Designing a minibinder against a Mesorhizobium LamG domain-containing protein

The target was a LamG domain-containing protein from Mesorhizobium, and the sequence used may be just one domain of it.

Target sequence: MAINFAGGTNQLLWSPPTSQPVNGCVAFLMKTTQTTVNACPIACWNSSSRNGWGFVINNTLNKILAQGTNTTSTASIQLTSTTSINDGNWHHVAFNYRRNSGTNELFVNGVSEATGATSPSWNPTGSPALALGDNNDTFWPSYVGELAQIGHWSANLDAAEIAGLAKGFTPPKIRPASLISNIPLIREVNDFKAGLVPTVTGTSVSVHPRVVGPWF

The starting design was a 70-residue minibinder: QKHLQRLLKHDYGDGTYLEVYYWKPTNSYYAYVYSDNPDDEDVLNKITKAEADELVKRGATDDDLERYEQ

Modelled complex:
């Protein structure tokens, strides 16, 4: 059972979520036909400072963008997929992020589609809010679609690990020692790894995408 | 998962399973139904402590599978 977001005020909110690392990986499944410019399925940021990371549906090309943001709302890191993701099919998205050294990398369906340099001007840590269904702000439009299987790690994942997630292995099976957030969205909305319950606004249950069971 | 304790794993013998979990952060109990067939949907249901205690005490039945796979 995945979670459906109808737009508007539909949201799952952790304020705060688990502590955010400076280098990590976030991954999730998404399904949408939305063409609204910059609609945001998921963001984890401080709404005042805009420091953190987020994802938007590209404003011109039907792609997913992973963004590292800062106080000016200018994306310090911006990685755009080559796969179009708003075709009504489930897509797996993963973002390996680093602040200081190494490479930022966006994966779609287990395949690396964009890389970028680090940027010291953005800060993935702090006291952010994690929002699913919007950005917990009026900056980006609300998401219309479904989400499932959010995982967050305190390390970058390697290509084989991300390929495993894309094939339906769930976050608890992939580098579990580094897993800091597990939000499977199998009817229940909790972050089962962090031990956190979100504030729920207006969401509904939908059919969950195929996973390799058990969930953990 | 440090917050999640499995209280029961029941194997129906045909590749379907029912597990009972306790989740400490909210003192909540869950029934989780899954199968060896990756095309089948996993189902997670919040249950009462009394329901969890009964499942753990007597084990799961076919009626429990029918109840908790929805």
């Amino acid at each position: 059972m995945a979670i459906n977001f109808a737009g508007g005020t539909n949201q799952l909110l952790w304020s705060p979520p688990t502590s955010q690392p400076v280098n990590g990986c976030v991954a999730f499944l998404m399904k949408t036909t939305q063409t609204t410019v910059n609609a945001c399925p998921i963001a984890c940021w401080n709404s005042s400072s805009r420091n953190g990371w987020g994802f938007v549906i590209n404003n011109t090309l039907n792609k997913i963008l992973a963004q590292g943001t800062n106080t000016t709302s200018t994306a310090s890191i911006q990685l755009t997929s080559t796969t179009s993701i708003n075709d009504g099919n489930w897509h797996h998205v993963a973002f390996n992020y680093r602040r200081n050294s190494g490479t930022n990398e966006l994966f779609v369906n287990g395949v690396s589609e964009a890389t970028g340099a680090t940027s010291p001007s953005w800060n993935p840590t702090g006291s952010p809010a994690l929002a699913l269904g919007d950005n917990n702000d009026t900056f980006w439009p609300s998401y219309v679609g479904e989400l499932a299987q959010i995982g967050h790690w305190s390390a970058n994942l390697d290509a084989a690990e991300i390929a495993g997630l894309a094939k339906g292995f769930t976050p608890p099976k992939i580098r579990p020692a580094s897993l800091i957030s597990n939000i499977p969205l199998i009817r229940e909305v909790n972050d089962f790894k962090a031990g956190l319950v979100p504030t729920v606004t207006g969401t509904s249950v939908s059919v969950h995408p195929r996973v390799v069971g058990p969930w953990f | 998962q440090k917050h999640l304790q499995r209280l029961l794993k029941h194997d129906y013998g045909d590749g379907t399973y029912l597990e009972v979990y306790y989740w400490k952060p909210t003192n909540s109990y869950y029934a989780y139904v899954y199968s060896d067939n990756p095309d089948d949907e996993d189902v997670l249901n919040k249950i009462t402590k009394a329901e969890a205690d009964e499942l753990v005490k007597r084990g799961a039945t076919d009626d429990d599978l029918e109840r908790y796979e929805q």

The site lay mostly in loops near the end of the target sequence, from Ile186 to Val197 and from Arg210 to Phe216, together with the target's Met1. Binder residues are numbered 1 to 70. All structures and changes in binding described here were computed, and none was measured. Each step mutated the template, meaning the best design up to that point.

Step 1 combined P25A, in a loop, with L44F, on strand 4, and was predicted to impair binding. Pro25 had rested against the target's Gly195, and Leu44 against Ile186, Glu188, Phe192 and Trp215. The variant could not be placed reliably, so its contacts offered no explanation, and it was dropped.

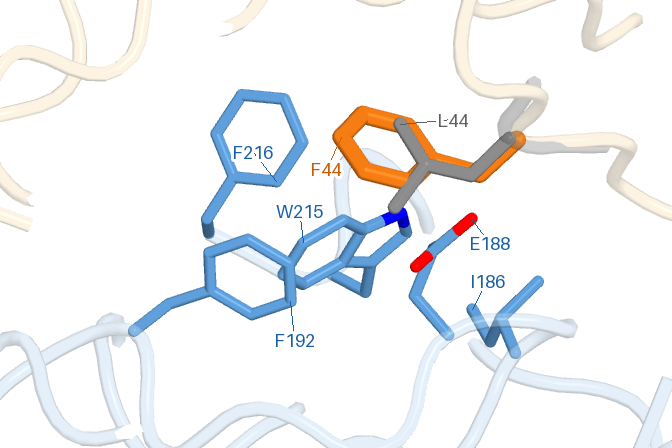
L44F near target Ile186, Phe192 and Trp215, with the old side chain gray, the new one orange and target residues blue. Throughout, dashed lines are the polar contacts of just the one model drawn; the text counts only contacts that most of the models share.

Step 2, the loop mutation H3K, was also predicted to impair binding. His3 had lain against the target's Ala194 and Gly195. With a flexible, charged lysine there, the binder's position became uncertain, and the template kept histidine.

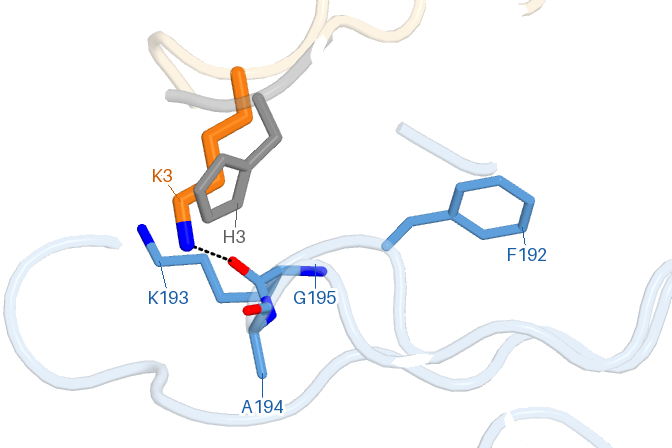
H3K near target Ala194 and Gly195.

In step 3, W23F on strand 2 and L44H were together predicted to improve binding, giving a new template. The binder shifted. Phe23 kept the tryptophan's contacts with the target's Asn190, Phe192 and Gly195, but lost Val197 and a hydrogen bond to the Phe192 backbone. His44 lay against Pro214, Trp215 and Phe216, hydrogen-bonded to the Trp215 backbone, and used its own backbone to bond with Arg187. A ring that can both pack and hydrogen-bond may suit this spot, though the step did not separate the mutations.

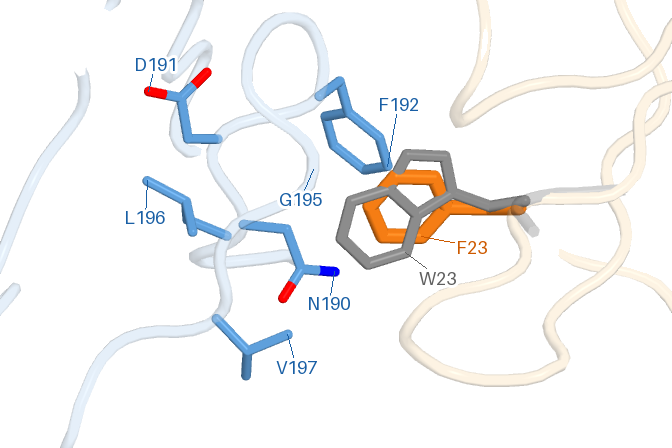
W23F near target Asn190, Phe192, Gly195 and Val197.

Step 4 made the loop mutations Q1V/P25L/D42T, which were predicted to impair binding severely. Gln1 had grazed the target's Lys193, Pro25 had touched Gly195, and Asp42 had touched Gly213. No trustworthy complex emerged to show which mutation mattered, and all were discarded.

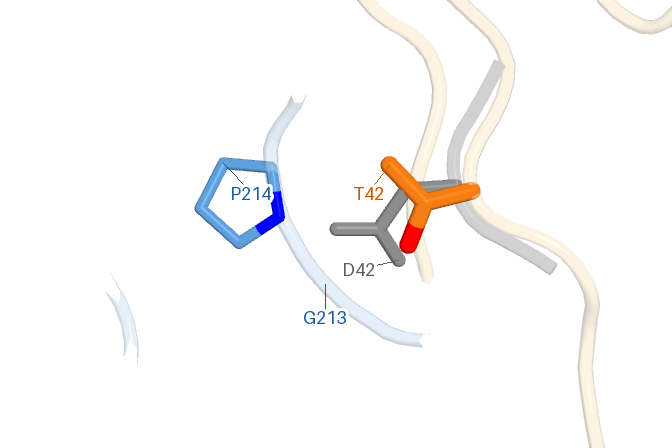
D42T near target Gly213 and Pro214, with the variant laid onto the earlier pose.

For the loop pair N37E/D42N in step 5, the prediction was impaired binding. Asn37 had no lasting target contact, and Glu37 only brushed Val212. The uncharged Asn42 left Gly213 for Val211 and Trp215, bonding to the Val211 backbone. Meanwhile the binder's His44 lost Pro214 and its bond to Trp215, which may have outweighed the gains. The template stood.

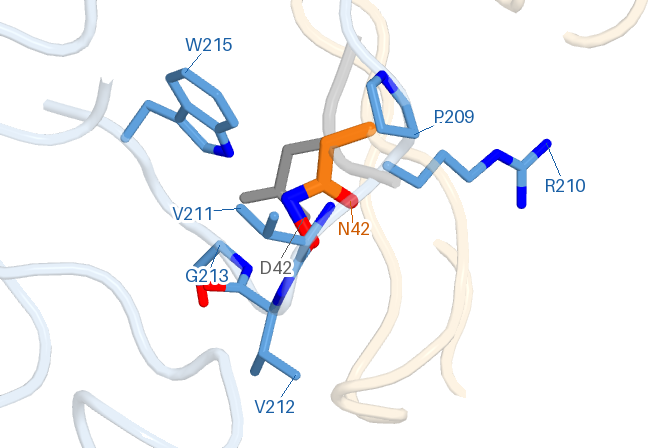
D42N near target Val211, Gly213 and Trp215, with the old binder laid onto the new pose.

Step 6 tried Q1L/Y21H/D42N, a set predicted to improve binding, and it became the template. In a shifted pose, Leu1 nestled against the target's Pro172, Lys193, Trp215 and Phe216, largely nonpolar company well suited to leucine. On strand 2, His21 touched Trp215 as well as the tyrosine's old partner, Phe216, while Asn42 made only glancing contacts. The binder's Arg6 also gained a hydrogen bond to the Phe216 backbone. The benefit could not be assigned to any one mutation.

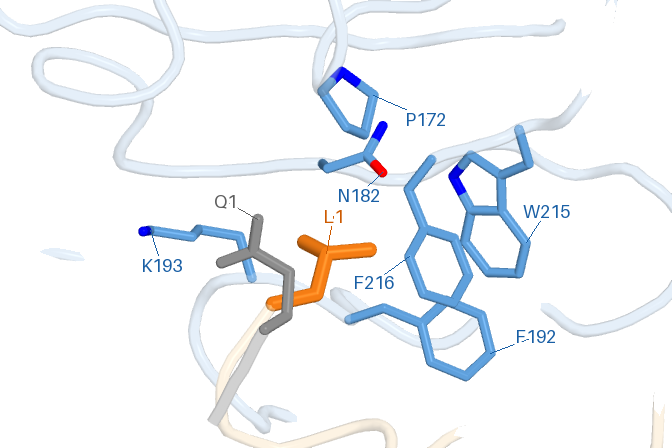
Q1L near target Pro172, Lys193, Trp215 and Phe216, with the old binder laid onto the new pose.

P38Y/V43L, in step 7, was predicted to impair binding sharply and was set aside. The loop residue Pro38 had leaned on the target's Arg210, whereas tyrosine found no stable partner. On strand 4, Leu43 skimmed Ile186 and Arg187 just as valine had, and the binder's Glu41 lost the target's Met1. Proline's rigid ring may have been shaping the loop.

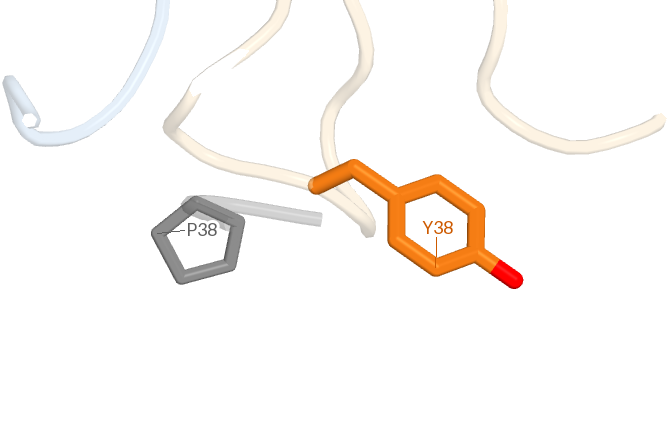
P38Y, with the old binder laid onto the new pose and no target residue close enough to draw.

Step 8 paired R6V, on strand 1, with P38F, and the pair was predicted to impair binding greatly. Valine could not supply arginine's side-chain hydrogen bond to the target's Phe216, and the proline beside Arg210 was again removed. With no dependable model of the complex, either could have been responsible. Neither was kept.

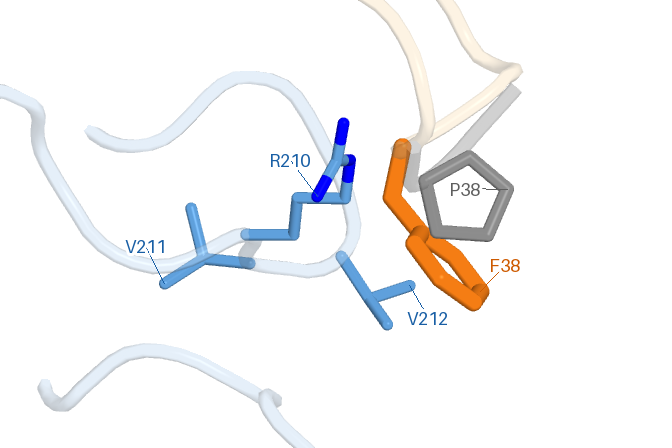
P38F near target Arg210, Val211 and Val212.

Step 9 introduced E19I on strand 2, which was predicted to improve binding and joined the template. Glu19 had made no consistent contact, but Ile19 settled against the target's Pro214. Isoleucine favors strands and offers a nonpolar surface to a proline ring, a plausible reason for the gain. The binder's Tyr17 also reached Pro214, Leu1 reached Phe192, and His21 replaced Arg6 in bonding to the Phe216 backbone.

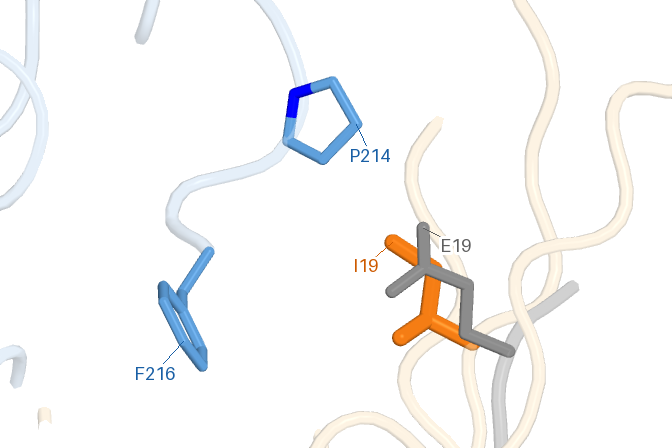
E19I near target Pro214 and Phe216.

Step 10 tested N37E alone, and it was predicted to impair binding badly. Where asparagine had been free of the target, glutamate just grazed Val211 and Val212, which offer nothing to balance its charge. The binder shifted, and its Leu1 lost Pro172, Phe192 and Lys193. A loop mutation thus seemed able to disturb another part of the interface. Asn37 stayed.

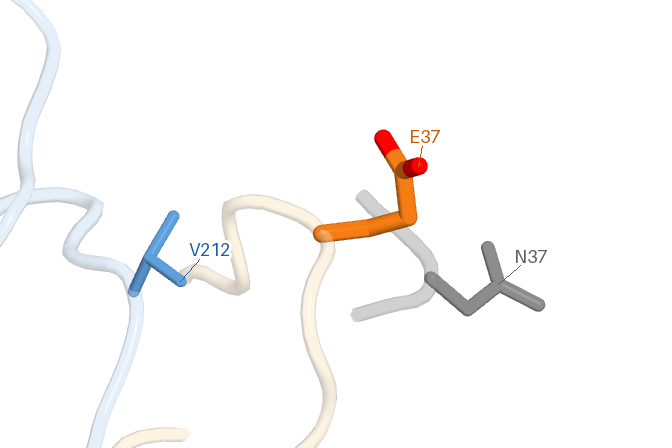
N37E near target Val212, with the old binder laid onto the new pose.

Step 11 returned to H3K, now predicted to improve binding, and lysine was carried forward. It touched the target's Ala194 and Gly195, as histidine had. Elsewhere, the binder's Asn45 gained packing against Arg187 and Leu1 lost Phe192. These small changes did not clearly explain the gain, but the contrast with step 2 showed that a mutation's effect can depend on the surrounding design.

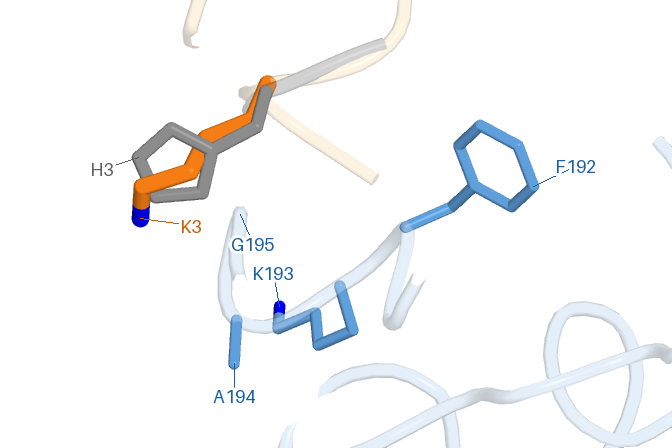
H3K near target Lys193, Ala194 and Gly195.

N37E was retried on this template in step 12 and was again predicted to impair binding severely. Glu37 once more brushed the target's Val211 and Val212, and the binder moved. Its Tyr30 gained Phe192 and Phe216, but Leu1 lost Pro172, Lys193 and Phe216, apparently a poor exchange. The mutation was rejected.

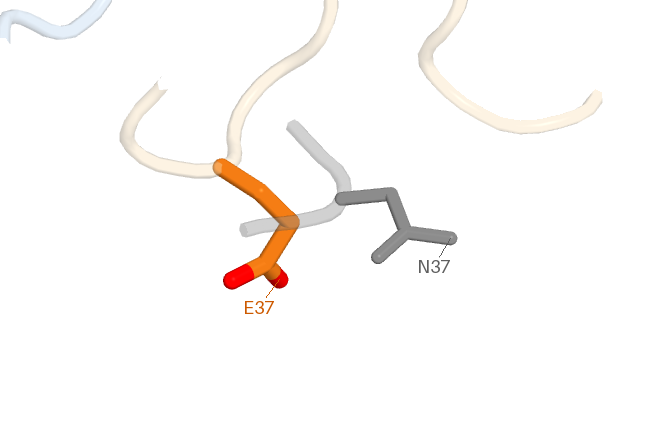
N37E, with the old binder laid onto the new pose and no target residue near enough to show.

Step 13, the reversion H21Y, was predicted to impair binding greatly. Tyrosine kept the target's Trp215 and Phe216 and added Phe192, but lacked histidine's hydrogen bond to the Phe216 backbone. The binder's Asn45 also lost its packing against Arg187. In this template, a small ring with a well-placed nitrogen seemed worth more than extra aromatic surface, and His21 remained.

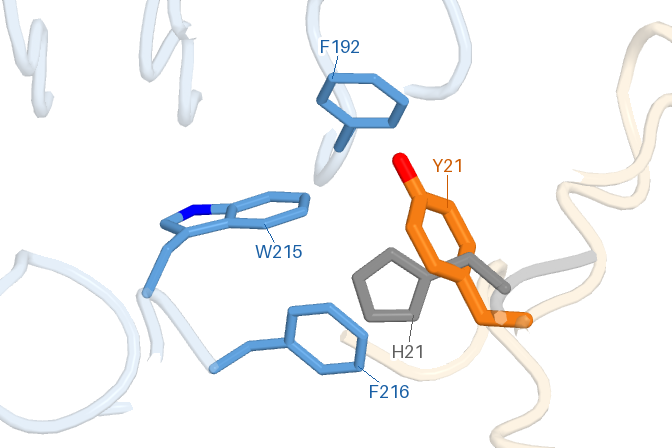
H21Y near target Phe192, Trp215 and Phe216.

With L4K/I19S/D36N in step 14 came a large predicted impairment of binding. Leu4, on strand 1, had sat against the target's Phe192, Trp215 and Phe216, Ile19 against Pro214, and the loop residue Asp36 had bonded to Arg210 through its backbone. Putting charged and polar side chains on nonpolar surfaces was a likely cost, but the variant's placement was too uncertain to confirm it, and the template was unchanged.

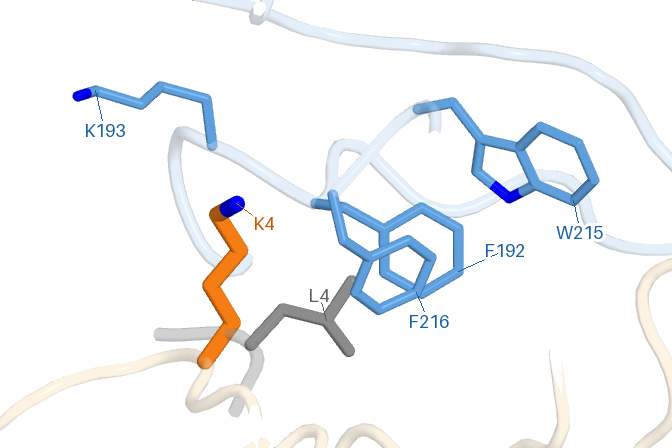
L4K near target Phe192, Trp215 and Phe216.

In step 15, P38N by itself was predicted to impair binding heavily. Asparagine gave up the target's Arg210 and only skimmed Val211 and Val212. The binder shifted, and Leu1 lost Pro172, Lys193 and Phe216. Since designs with aromatic and polar replacements had all fared poorly, proline's restraint on the loop probably mattered. It was retained.

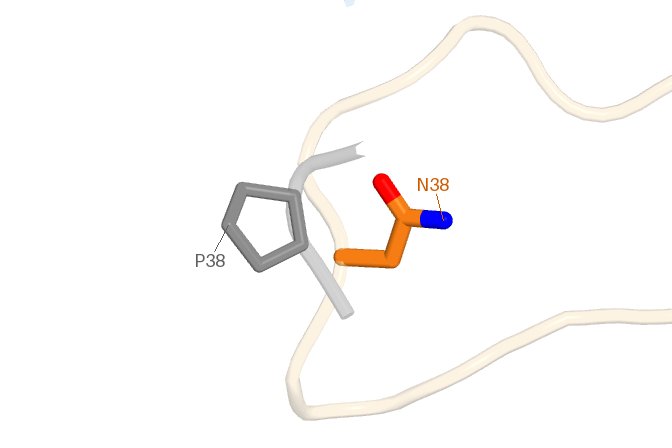
P38N, with the old binder laid onto the new pose and no target residue within drawing range.

Step 16 reverted strand 4 with H44L, which was predicted to impair binding and was not adopted. His44 had by then settled against the target's Ile186, Phe192 and Trp215. Leucine kept Ile186 and Trp215 and gained Glu188, Phe216 and a backbone bond to Arg187, but lost Phe192. The binder shifted, again pulling Leu1 from Pro172, Lys193 and Phe216. Histidine's flat ring may have held the overall pose better.

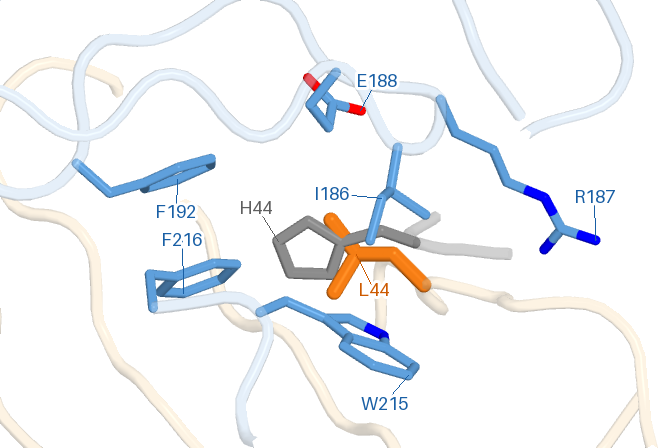
H44L near target Ile186, Glu188, Phe192, Trp215 and Phe216.

The best design was the template from step 11, carrying Q1L/H3K/E19I/Y21H/W23F/D42N/L44H. Its interface was modelled with confidence, and it was predicted to bind far better than the starting design.

Final sequence: LKKLQRLLKHDYGDGTYLIVHYFKPTNSYYAYVYSDNPDDENVHNKITKAEADELVKRGATDDDLERYEQ

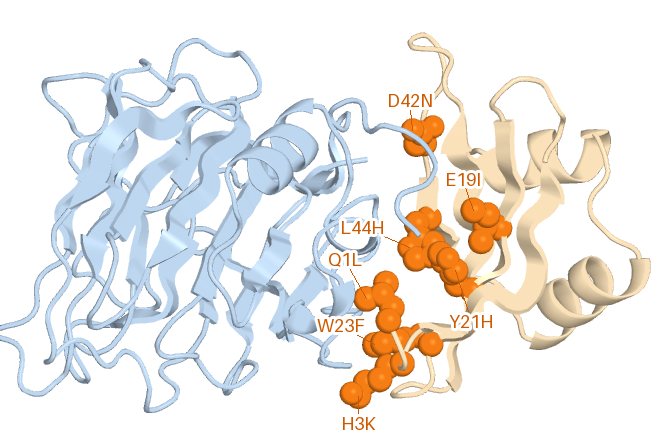
The final complex, with the target pale blue, the binder pale orange and side chains that differ from the start as orange spheres.

The predictions favored a binder that covered the target's Phe192, Pro214, Trp215 and Phe216 with nonpolar and ring-shaped side chains while hydrogen-bonding to the nearby backbone. Single mutations supported isoleucine at binder position 19, histidine at 21 and 44, proline at 38 and, in the later template only, lysine at 3. Leu1, Leu4 and Phe23 supplied further nonpolar contact, though none was tested alone. In the final model, the binder's Tyr32 and Tyr34 bonded to the target backbone, Tyr30 to Asn190, and Asn45 to Arg187. The predictions disfavored glutamate at 37, replacing Pro38, restoring tyrosine at 21 or leucine at 44, and, more generally, shifts that gained scattered contacts while drawing Leu1 away from the target's Pro172 and Lys193.